# A nanobody against a charged helical surface of IcaR

An arginine near the N terminus of IcaR shares a helix with several acidic side chains, at one side of a site built from helices and loops. IcaR is a transcriptional repressor of the icaADBC biofilm operon in Bacillota, and the binder is a nanobody of 121 residues.

Target sequence: MRISKDPEVRRREIIDTAMKVFSQNGYEATSMTDIAKEINVVPGLCYRYFKSKQELYNTAVLIYAKECSAPIIEILNKEGLQLQDYLNLIGDKFIETDGKEQYHDFFHKSGNEMLHKQLEVEIIKLILPYVEKLLDNLNKQNVIHIDDIKYTSAFILYGQMPIINDNTLSSKQKREKIIKIMTKLMI

Starting nanobody: EVQLVESGGGLVQAGGFLRLSCELRGSTSSNYGIAWFRQAPGKEREFVAGMGAETIYAEFVKGRFTISRDNAKSTVYLQMSSLKPEDTAIYFCAREKYFSSGVLMEMYAYWGRGTQVTVSS

The predicted pose of the binder on its target:
Amino acid sequence: MRISKDPEVRRREIIDTAMKVFSQNGYEATSMTDIAKEINVVPGLCYRYFKSKQELYNTAVLIYAKECSAPIIEILNKEGLQLQDYLNLIGDKFIETDGKEQYHDFFHKSGNEMLHKQLEVEIIKLILPYVEKLLDNLNKQNVIHIDDIKYTSAFILYGQMPIINDNTLSSKQKREKIIKIMTKLMI
Amino acid sequence: EVQLVESGGGLVQAGGFLRLSCELRGSTSSNYGIAWFRQAPGKEREFVAGMGAETIYAEFVKGRFTISRDNAKSTVYLQMSSLKPEDTAIYFCAREKYFSSGVLMEMYAYWGRGTQVTVSS
């Protein structure tokens, strides 16, 4: 019988530990050896799963993007709702988390802007098809008026990021500004 | 305030079945990562199963245990089959604040008090 953990559990442990150590010590200051030490394994074991710190981070960001996007996608997939119901459900989710996800402080540290943008892009990629489907359905029902579903959907998702990232705004102010702009785009 | 209440533990013979329940109180959100951990006497608490965007099982329970959730009842389950004496432990459910799940104990903000599972030979 092998003493080692299941490969899937070990792989996830390396990812989770890496993000913990990145958050504590900073991305640039953390090595693969530091991550291995935290789990009490030899560095060679971590390298069997990930060739580099960047590959490890790239994998972690995809997992976290899926986790951040899943609740929103669930709302977007609901049927039989009116436009205002979708806006309320998504807005309530945003307020509940205070507009933050796990590792918010890490992604918003000075020097981590590129890392943060990588996460944002991955989240938007996952959500975009569902926004397109929802807006297309509402457009066909004449609830909204959009000439170009594909590009309007992208504009709404990417365009809100400056508001989401404005630290001078409360979560309530962010929600209000985003909804106001989105509504104007759909008339 | 989030509160987790485990139930369904007990004494069972080897090869038997149990279903553990974890009722989540104090939150209306279905957007959370949830996991089961266990702690045998004299041992450290260890990951058993978790679910969020991914579902992950520890190797020692793979094929025997199933984690699931019923959002209408705000309840998470651990269906345990083919139980072995080495499964004897206190089982804890734990919740992440976000829909993030993982295998590290420190990722979980909220913990139940645990429910005892005892598997006899």

All structures and outcomes here are computational, with a model's assessment of the interface deciding each result in place of an experiment. Residues are numbered sequentially along each chain, not by an antibody scheme.

In the starting complex, the nanobody's CDR3 reaches target Arg12, Asp16 and Lys20 on one helix, Glu67 and Pro71 on another, and the loop around Gln102. CDR2 lies against target Arg12, Lys66 and Glu67, while CDR1 touches Pro71. Each step makes one edit to the parent, the best design so far, and is compared with it.

## The CDR3 loop

The first edit, G102S, is predicted to be deleterious. Binder Gly102 only grazes target Arg12 and Asp16, yet with serine the complex cannot be modelled with confidence. Glycine may allow a backbone turn or a close approach that a side chain hinders.

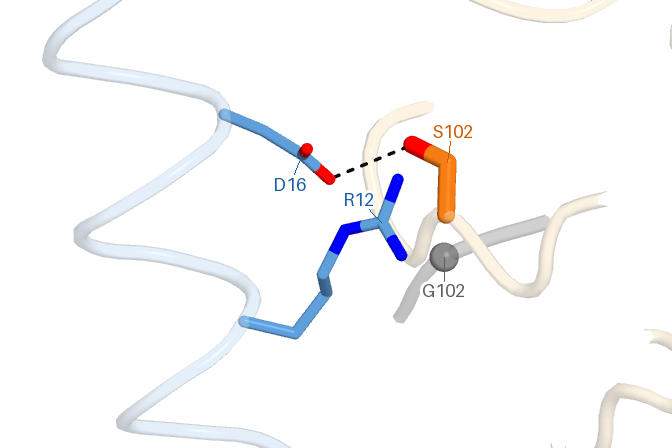
G102S near target Arg12 and Asp16, with the old residue in gray, the new side chain in orange and target residues in blue. Dashes in these pictures mark polar contacts in a single prediction; the text goes by what most predictions agree on, which may be fewer bonds.

M107T is expected to reduce affinity. Binder Met107 rests against target Asp16, and the threonine variant has no reliable pose. A short, branched side chain probably cannot cover the surface that flexible methionine reaches.

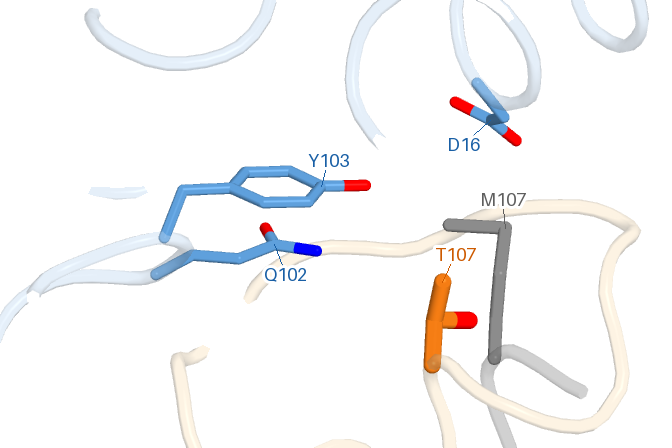
M107T with target Asp16, Gln102 and Tyr103.

Y98L is computed to be unfavorable. Binder Tyr98 lies against target Glu101 and Gln102, whereas leucine leaves the binding mode uncertain. A flat ring with a polar tip plausibly suits this polar loop better than a purely aliphatic group.

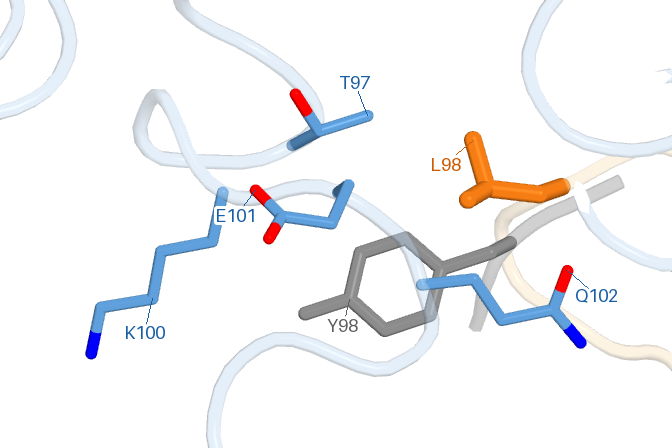
Y98L beside target Thr97, Lys100, Glu101 and Gln102.

At the next position, F99L is predicted to be deleterious. Binder Phe99 covers target Ala70 and Pro71, a nonpolar patch on a largely charged surface, and no dependable pose emerges with leucine. Aromatic rings stack well on proline, so hydrophobicity alone may be insufficient here.

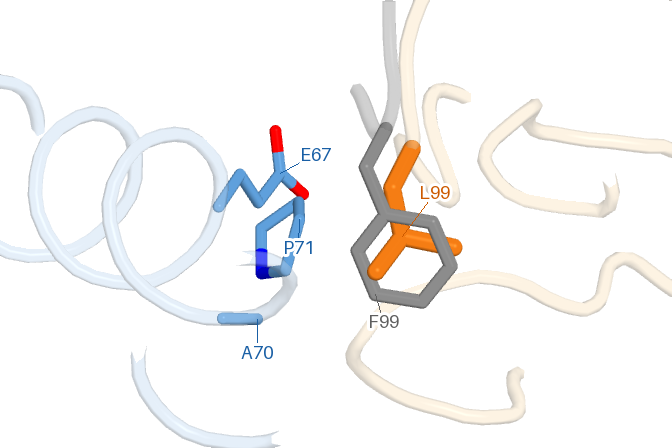
F99L with target Glu67, Ala70 and Pro71.

E96S is expected to enhance affinity. Binder Glu96 makes only marginal contact with target Gln102, and serine has no persistent contact at all, so direct interactions do not explain the gain. Removing a negative charge near an acidic surface may help. The Ser96 design becomes the parent.

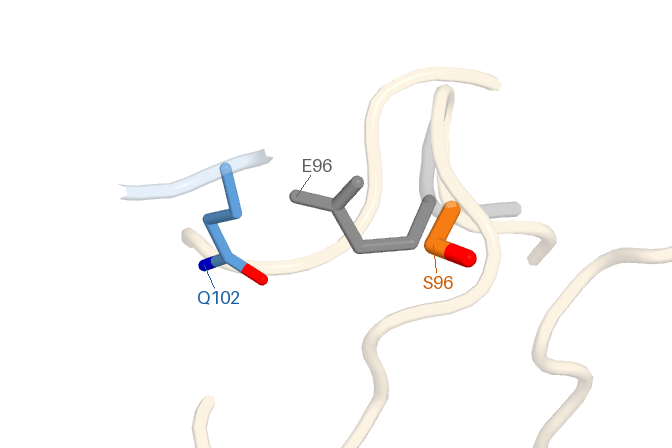
E96S near target Gln102.

## CDR3 across the two helices

S101Q is computed to be unfavorable. Binder Ser101 hydrogen bonds through the backbone to target Arg12 and Glu67, and glutamine keeps these bonds. Elsewhere, binder Phe99 trades target Ala70 for Thr97, and binder Asn31 leaves target Lys93. These shifts do not clearly account for the loss, although the amide may be a poor fit locally.

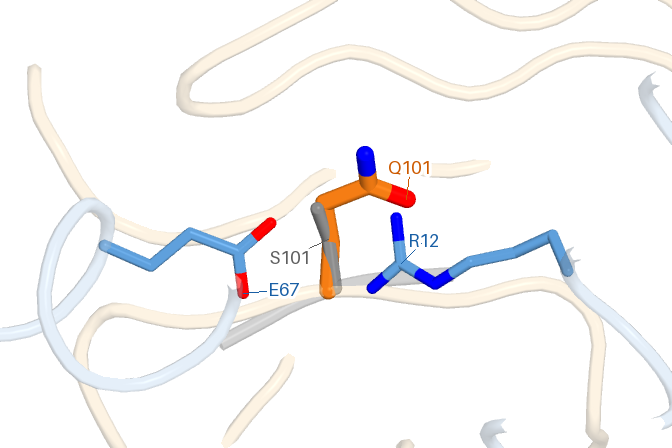
S101Q with target Arg12 and Glu67.

For L104K, the prediction is reduced affinity. Binder Leu104 sits against target Asp16 and Thr17; lysine keeps the Asp16 contact and hydrogen bonds to Thr17. Other hydrogen bonds appear, including one from binder Tyr32 to target Glu96, but the salt bridge from binder Glu54 to target Lys66 disappears and some packing changes. Despite the nearby aspartate, this position seems to prefer nonpolar cover to positive charge.

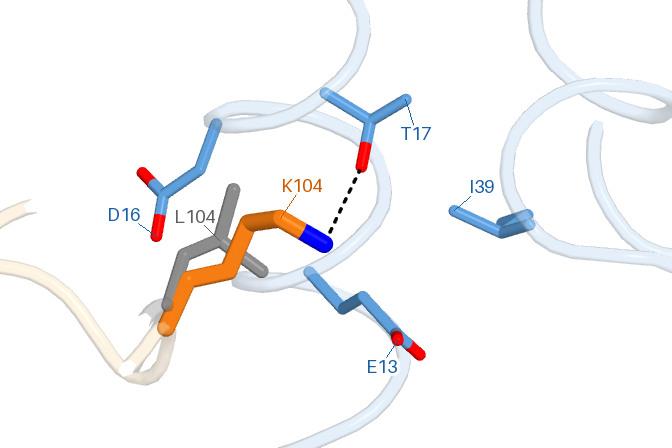
L104K with target Glu13, Asp16, Thr17 and Ile39.

E106V is predicted to be strongly deleterious. Binder Glu106 both lies along target Lys20 and forms a salt bridge with it. Valine cannot pair with the charge, and the model no longer settles on a pose, which suggests that the ion pair helps to anchor CDR3.

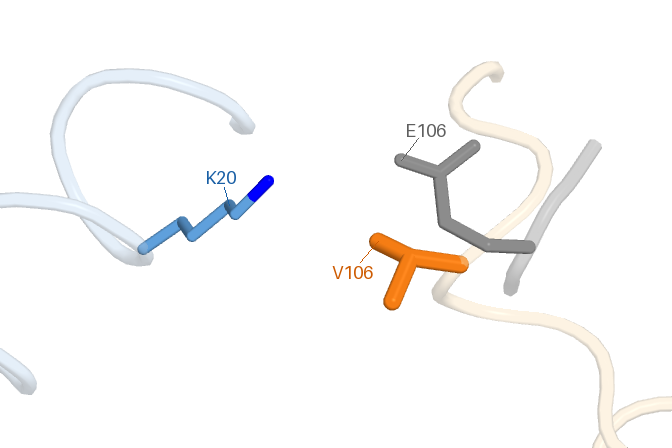
E106V opposite target Lys20.

V103L is expected to reduce affinity greatly. Binder Val103 fits against target Arg12 and Glu13, with a backbone hydrogen bond to Asp16. Leucine adds just one carbon and moves the branch outward, yet its complex is poorly defined. The space appears to be selective for shape.

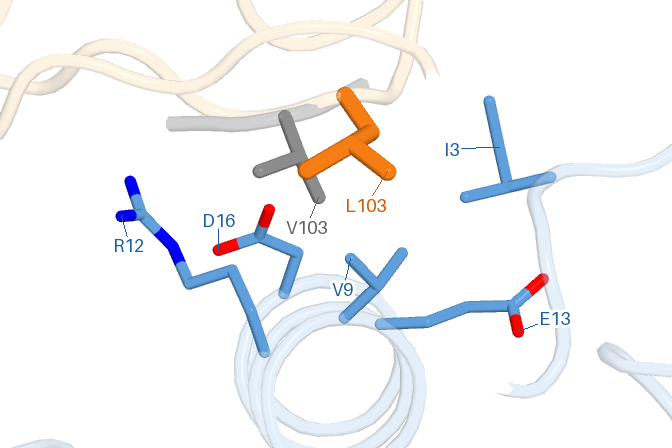
V103L among target Val9, Arg12, Glu13 and Asp16.

S101M is computed to be highly favorable. The backbone hydrogen bonds to target Arg12 and Glu67 persist, while binder Asn31 gains a hydrogen bond to target Glu74, binder Tyr32 gains one to target Glu96, and framework Phe47 meets target Val9. Packing of binder Asn31 on target Lys93 and binder Phe99 on target Ala70 is lost.

Glutamine keeps the same backbone bonds and loses the same packing, so these features cannot explain the difference, nor can length alone. A flexible, nonpolar side chain may seat the loop better and bring CDR1 into register. Met101 joins Ser96 in the parent.

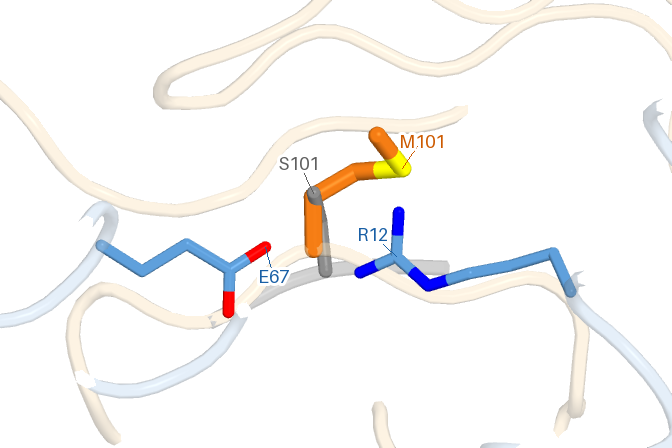
S101M with target Arg12 and Glu67.

## CDR1 and CDR2

Y32R is predicted to be strongly deleterious. Binder Tyr32 lies against target Glu96 and hydrogen bonds to it, but arginine forms no salt bridge there and merely brushes Pro71. Target Glu67 gains contacts with binder Ala53 and Ser100 while losing its backbone hydrogen bond with binder Met101. The ring probably positions a polar group in a way that flexible arginine does not.

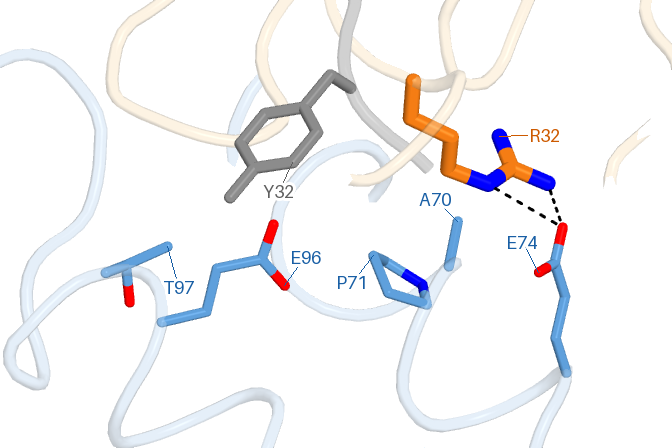
Y32R with target Pro71, Glu74, Glu96 and Thr97.

A large drop in affinity is expected for A53N. Binder Ala53 nestles against target Lys66 and Glu67, whereas asparagine contacts Ala70. The hydrogen bonds from binder Tyr32 to target Glu96 and binder Met101 to target Glu67 are lost, as is the packing of binder Tyr98 on target Thr97. Extra bulk in CDR2 seems to unseat the other loops.

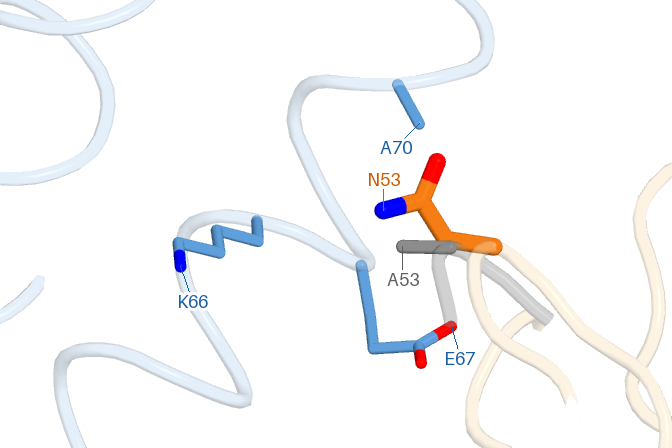
A53N beside target Lys66, Glu67 and Ala70.

## The helix bearing Arg12 and Asp16

L104A is computed to be highly unfavorable. Binder Leu104 covers target Asp16, but alanine makes no lasting contact. Binder Tyr98, Ser100 and Met107 also lose their packing on target Thr97, Gln102 and Asp16, respectively. Together with the lysine result, this suggests that a sizeable nonpolar group here supports much of CDR3.

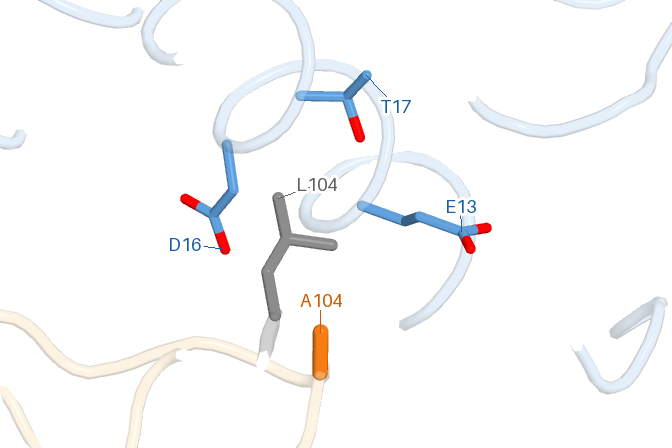
L104A with target Glu13, Asp16 and Thr17.

V103N is predicted to be strongly deleterious. In this parent, binder Val103 touches target Val9 as well as Arg12 and Glu13, and still bonds to Asp16 through the backbone. Asparagine yields no trustworthy pose. Although close to valine in size, it is polar and, like leucine, lacks the branch next to the backbone.

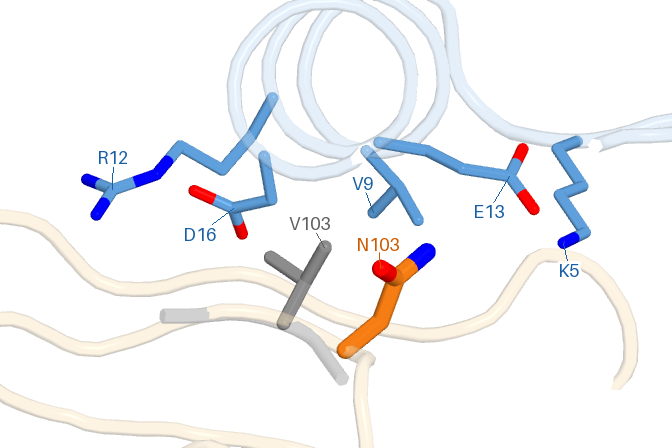
V103N among target Val9, Arg12, Glu13 and Asp16.

I56K is expected to reduce affinity sharply. Binder Ile56, in CDR2, leans on target Glu8 and Arg12, and with lysine the nanobody cannot be placed reliably. Any attraction to Glu8 may be outweighed by repulsion from Arg12 and the loss of compact nonpolar packing.

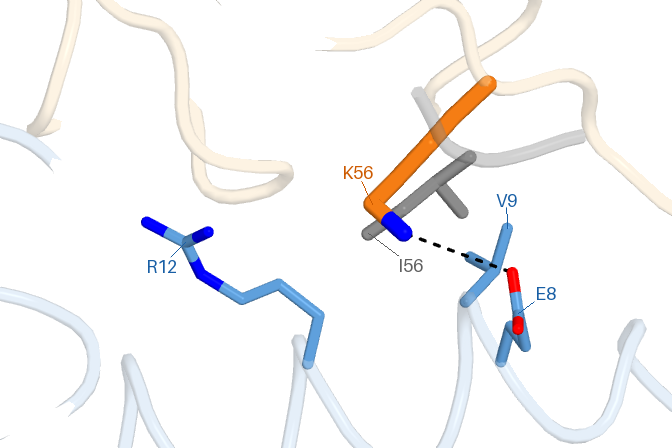
I56K with target Glu8, Val9 and Arg12.

V103W is computed to be highly unfavorable. The indole replaces valine's close fit against target Val9, Arg12 and Glu13, and the pose becomes uncertain. The failures of leucine, asparagine and tryptophan are all consistent with a tight space matched to a small, beta-branched, nonpolar residue.

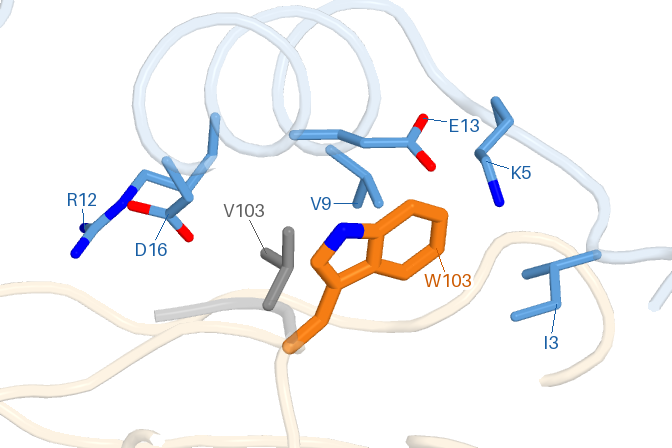
V103W with target Lys5, Val9, Arg12, Glu13 and Asp16.

L104I is predicted to be beneficial. Isoleucine retains leucine's contact with target Asp16 and also reaches Lys20. It keeps the nonpolar bulk that alanine lacks and avoids lysine's charge, while its different branching apparently fits this helix better. Ile104 is carried forward in the parent.

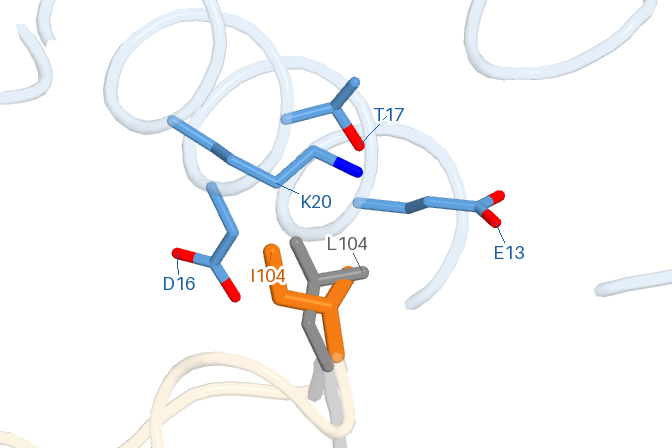
L104I along target Glu13, Asp16, Thr17 and Lys20.

## The CDR1 loop

S29M is predicted to be neutral. Neither serine nor methionine at binder position 29 holds a steady contact with the target, which probably explains the indifference. The parent keeps Ser29.

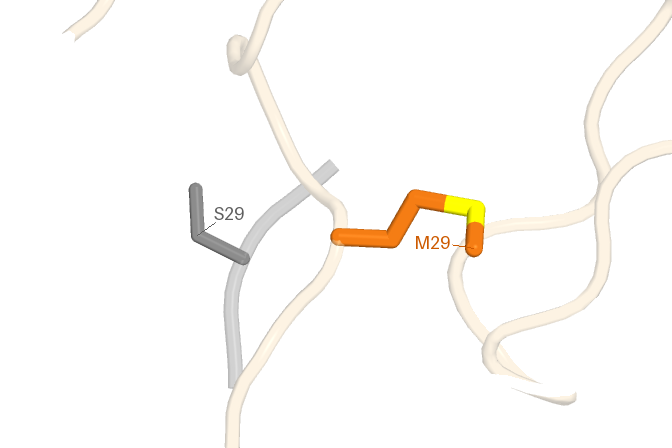
S29M, with the old binder laid onto the new pose and no target residue close enough to be drawn.

## What the IcaR surface asks of a binder

The best design overall is E96S+S101M+L104I. It is computed to be far more favorable than the starting nanobody, and its interface is predicted with confidence.

Final nanobody: EVQLVESGGGLVQAGGFLRLSCELRGSTSSNYGIAWFRQAPGKEREFVAGMGAETIYAEFVKGRFTISRDNAKSTVYLQMSSLKPEDTAIYFCARSKYFSMGVIMEMYAYWGRGTQVTVSS

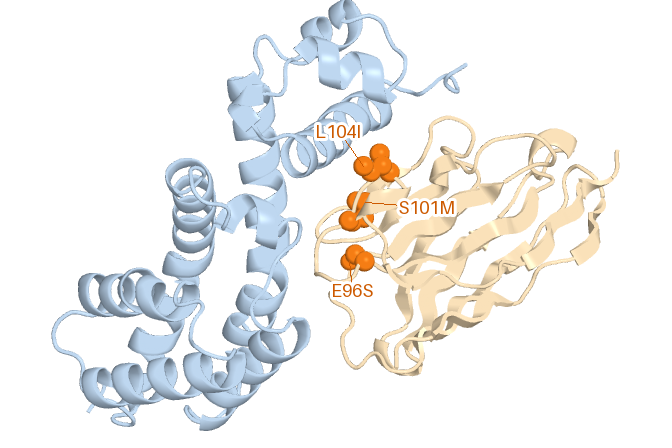
The whole final complex, with the target in pale blue, the binder in pale orange and the side chains that differ from the start as orange spheres.

Although the site is rich in charges, the predictions mostly favor well-fitted nonpolar side chains, backed by backbone hydrogen bonds to target Arg12, Asp16 and Glu67. CDR3 carries most of the interface. It does best with binder Met101 bridging target Arg12 and Glu67 through the backbone, Val103 against Arg12 and Glu13, Ile104 over Asp16 and Lys20, and the long Met107 against Asp16 and Gln102. The charge pairing with the clearest support is binder Glu106 with target Lys20.

The predictions also favor aromatic rings, with binder Tyr98 on target Thr97 and the Lys100 to Gln102 loop, Phe99 on Pro71, Lys93 and Thr97, and Tyr32 on the target's Glu96. In CDR2, binder Ile56 suits target Arg12. Small residues are preferred at binder positions 53 and 102, and serine over glutamate at 96.

The changes to avoid, on these predictions, are added bulk at binder positions 53, 102 and 103, polar amides at 101 and 103, smaller side chains at 98, 99, 104 and 107, and loss of the acid at 106. Positive charge at binder positions 32, 56 or 104 is also disfavored, even though each lies beside an acidic target residue.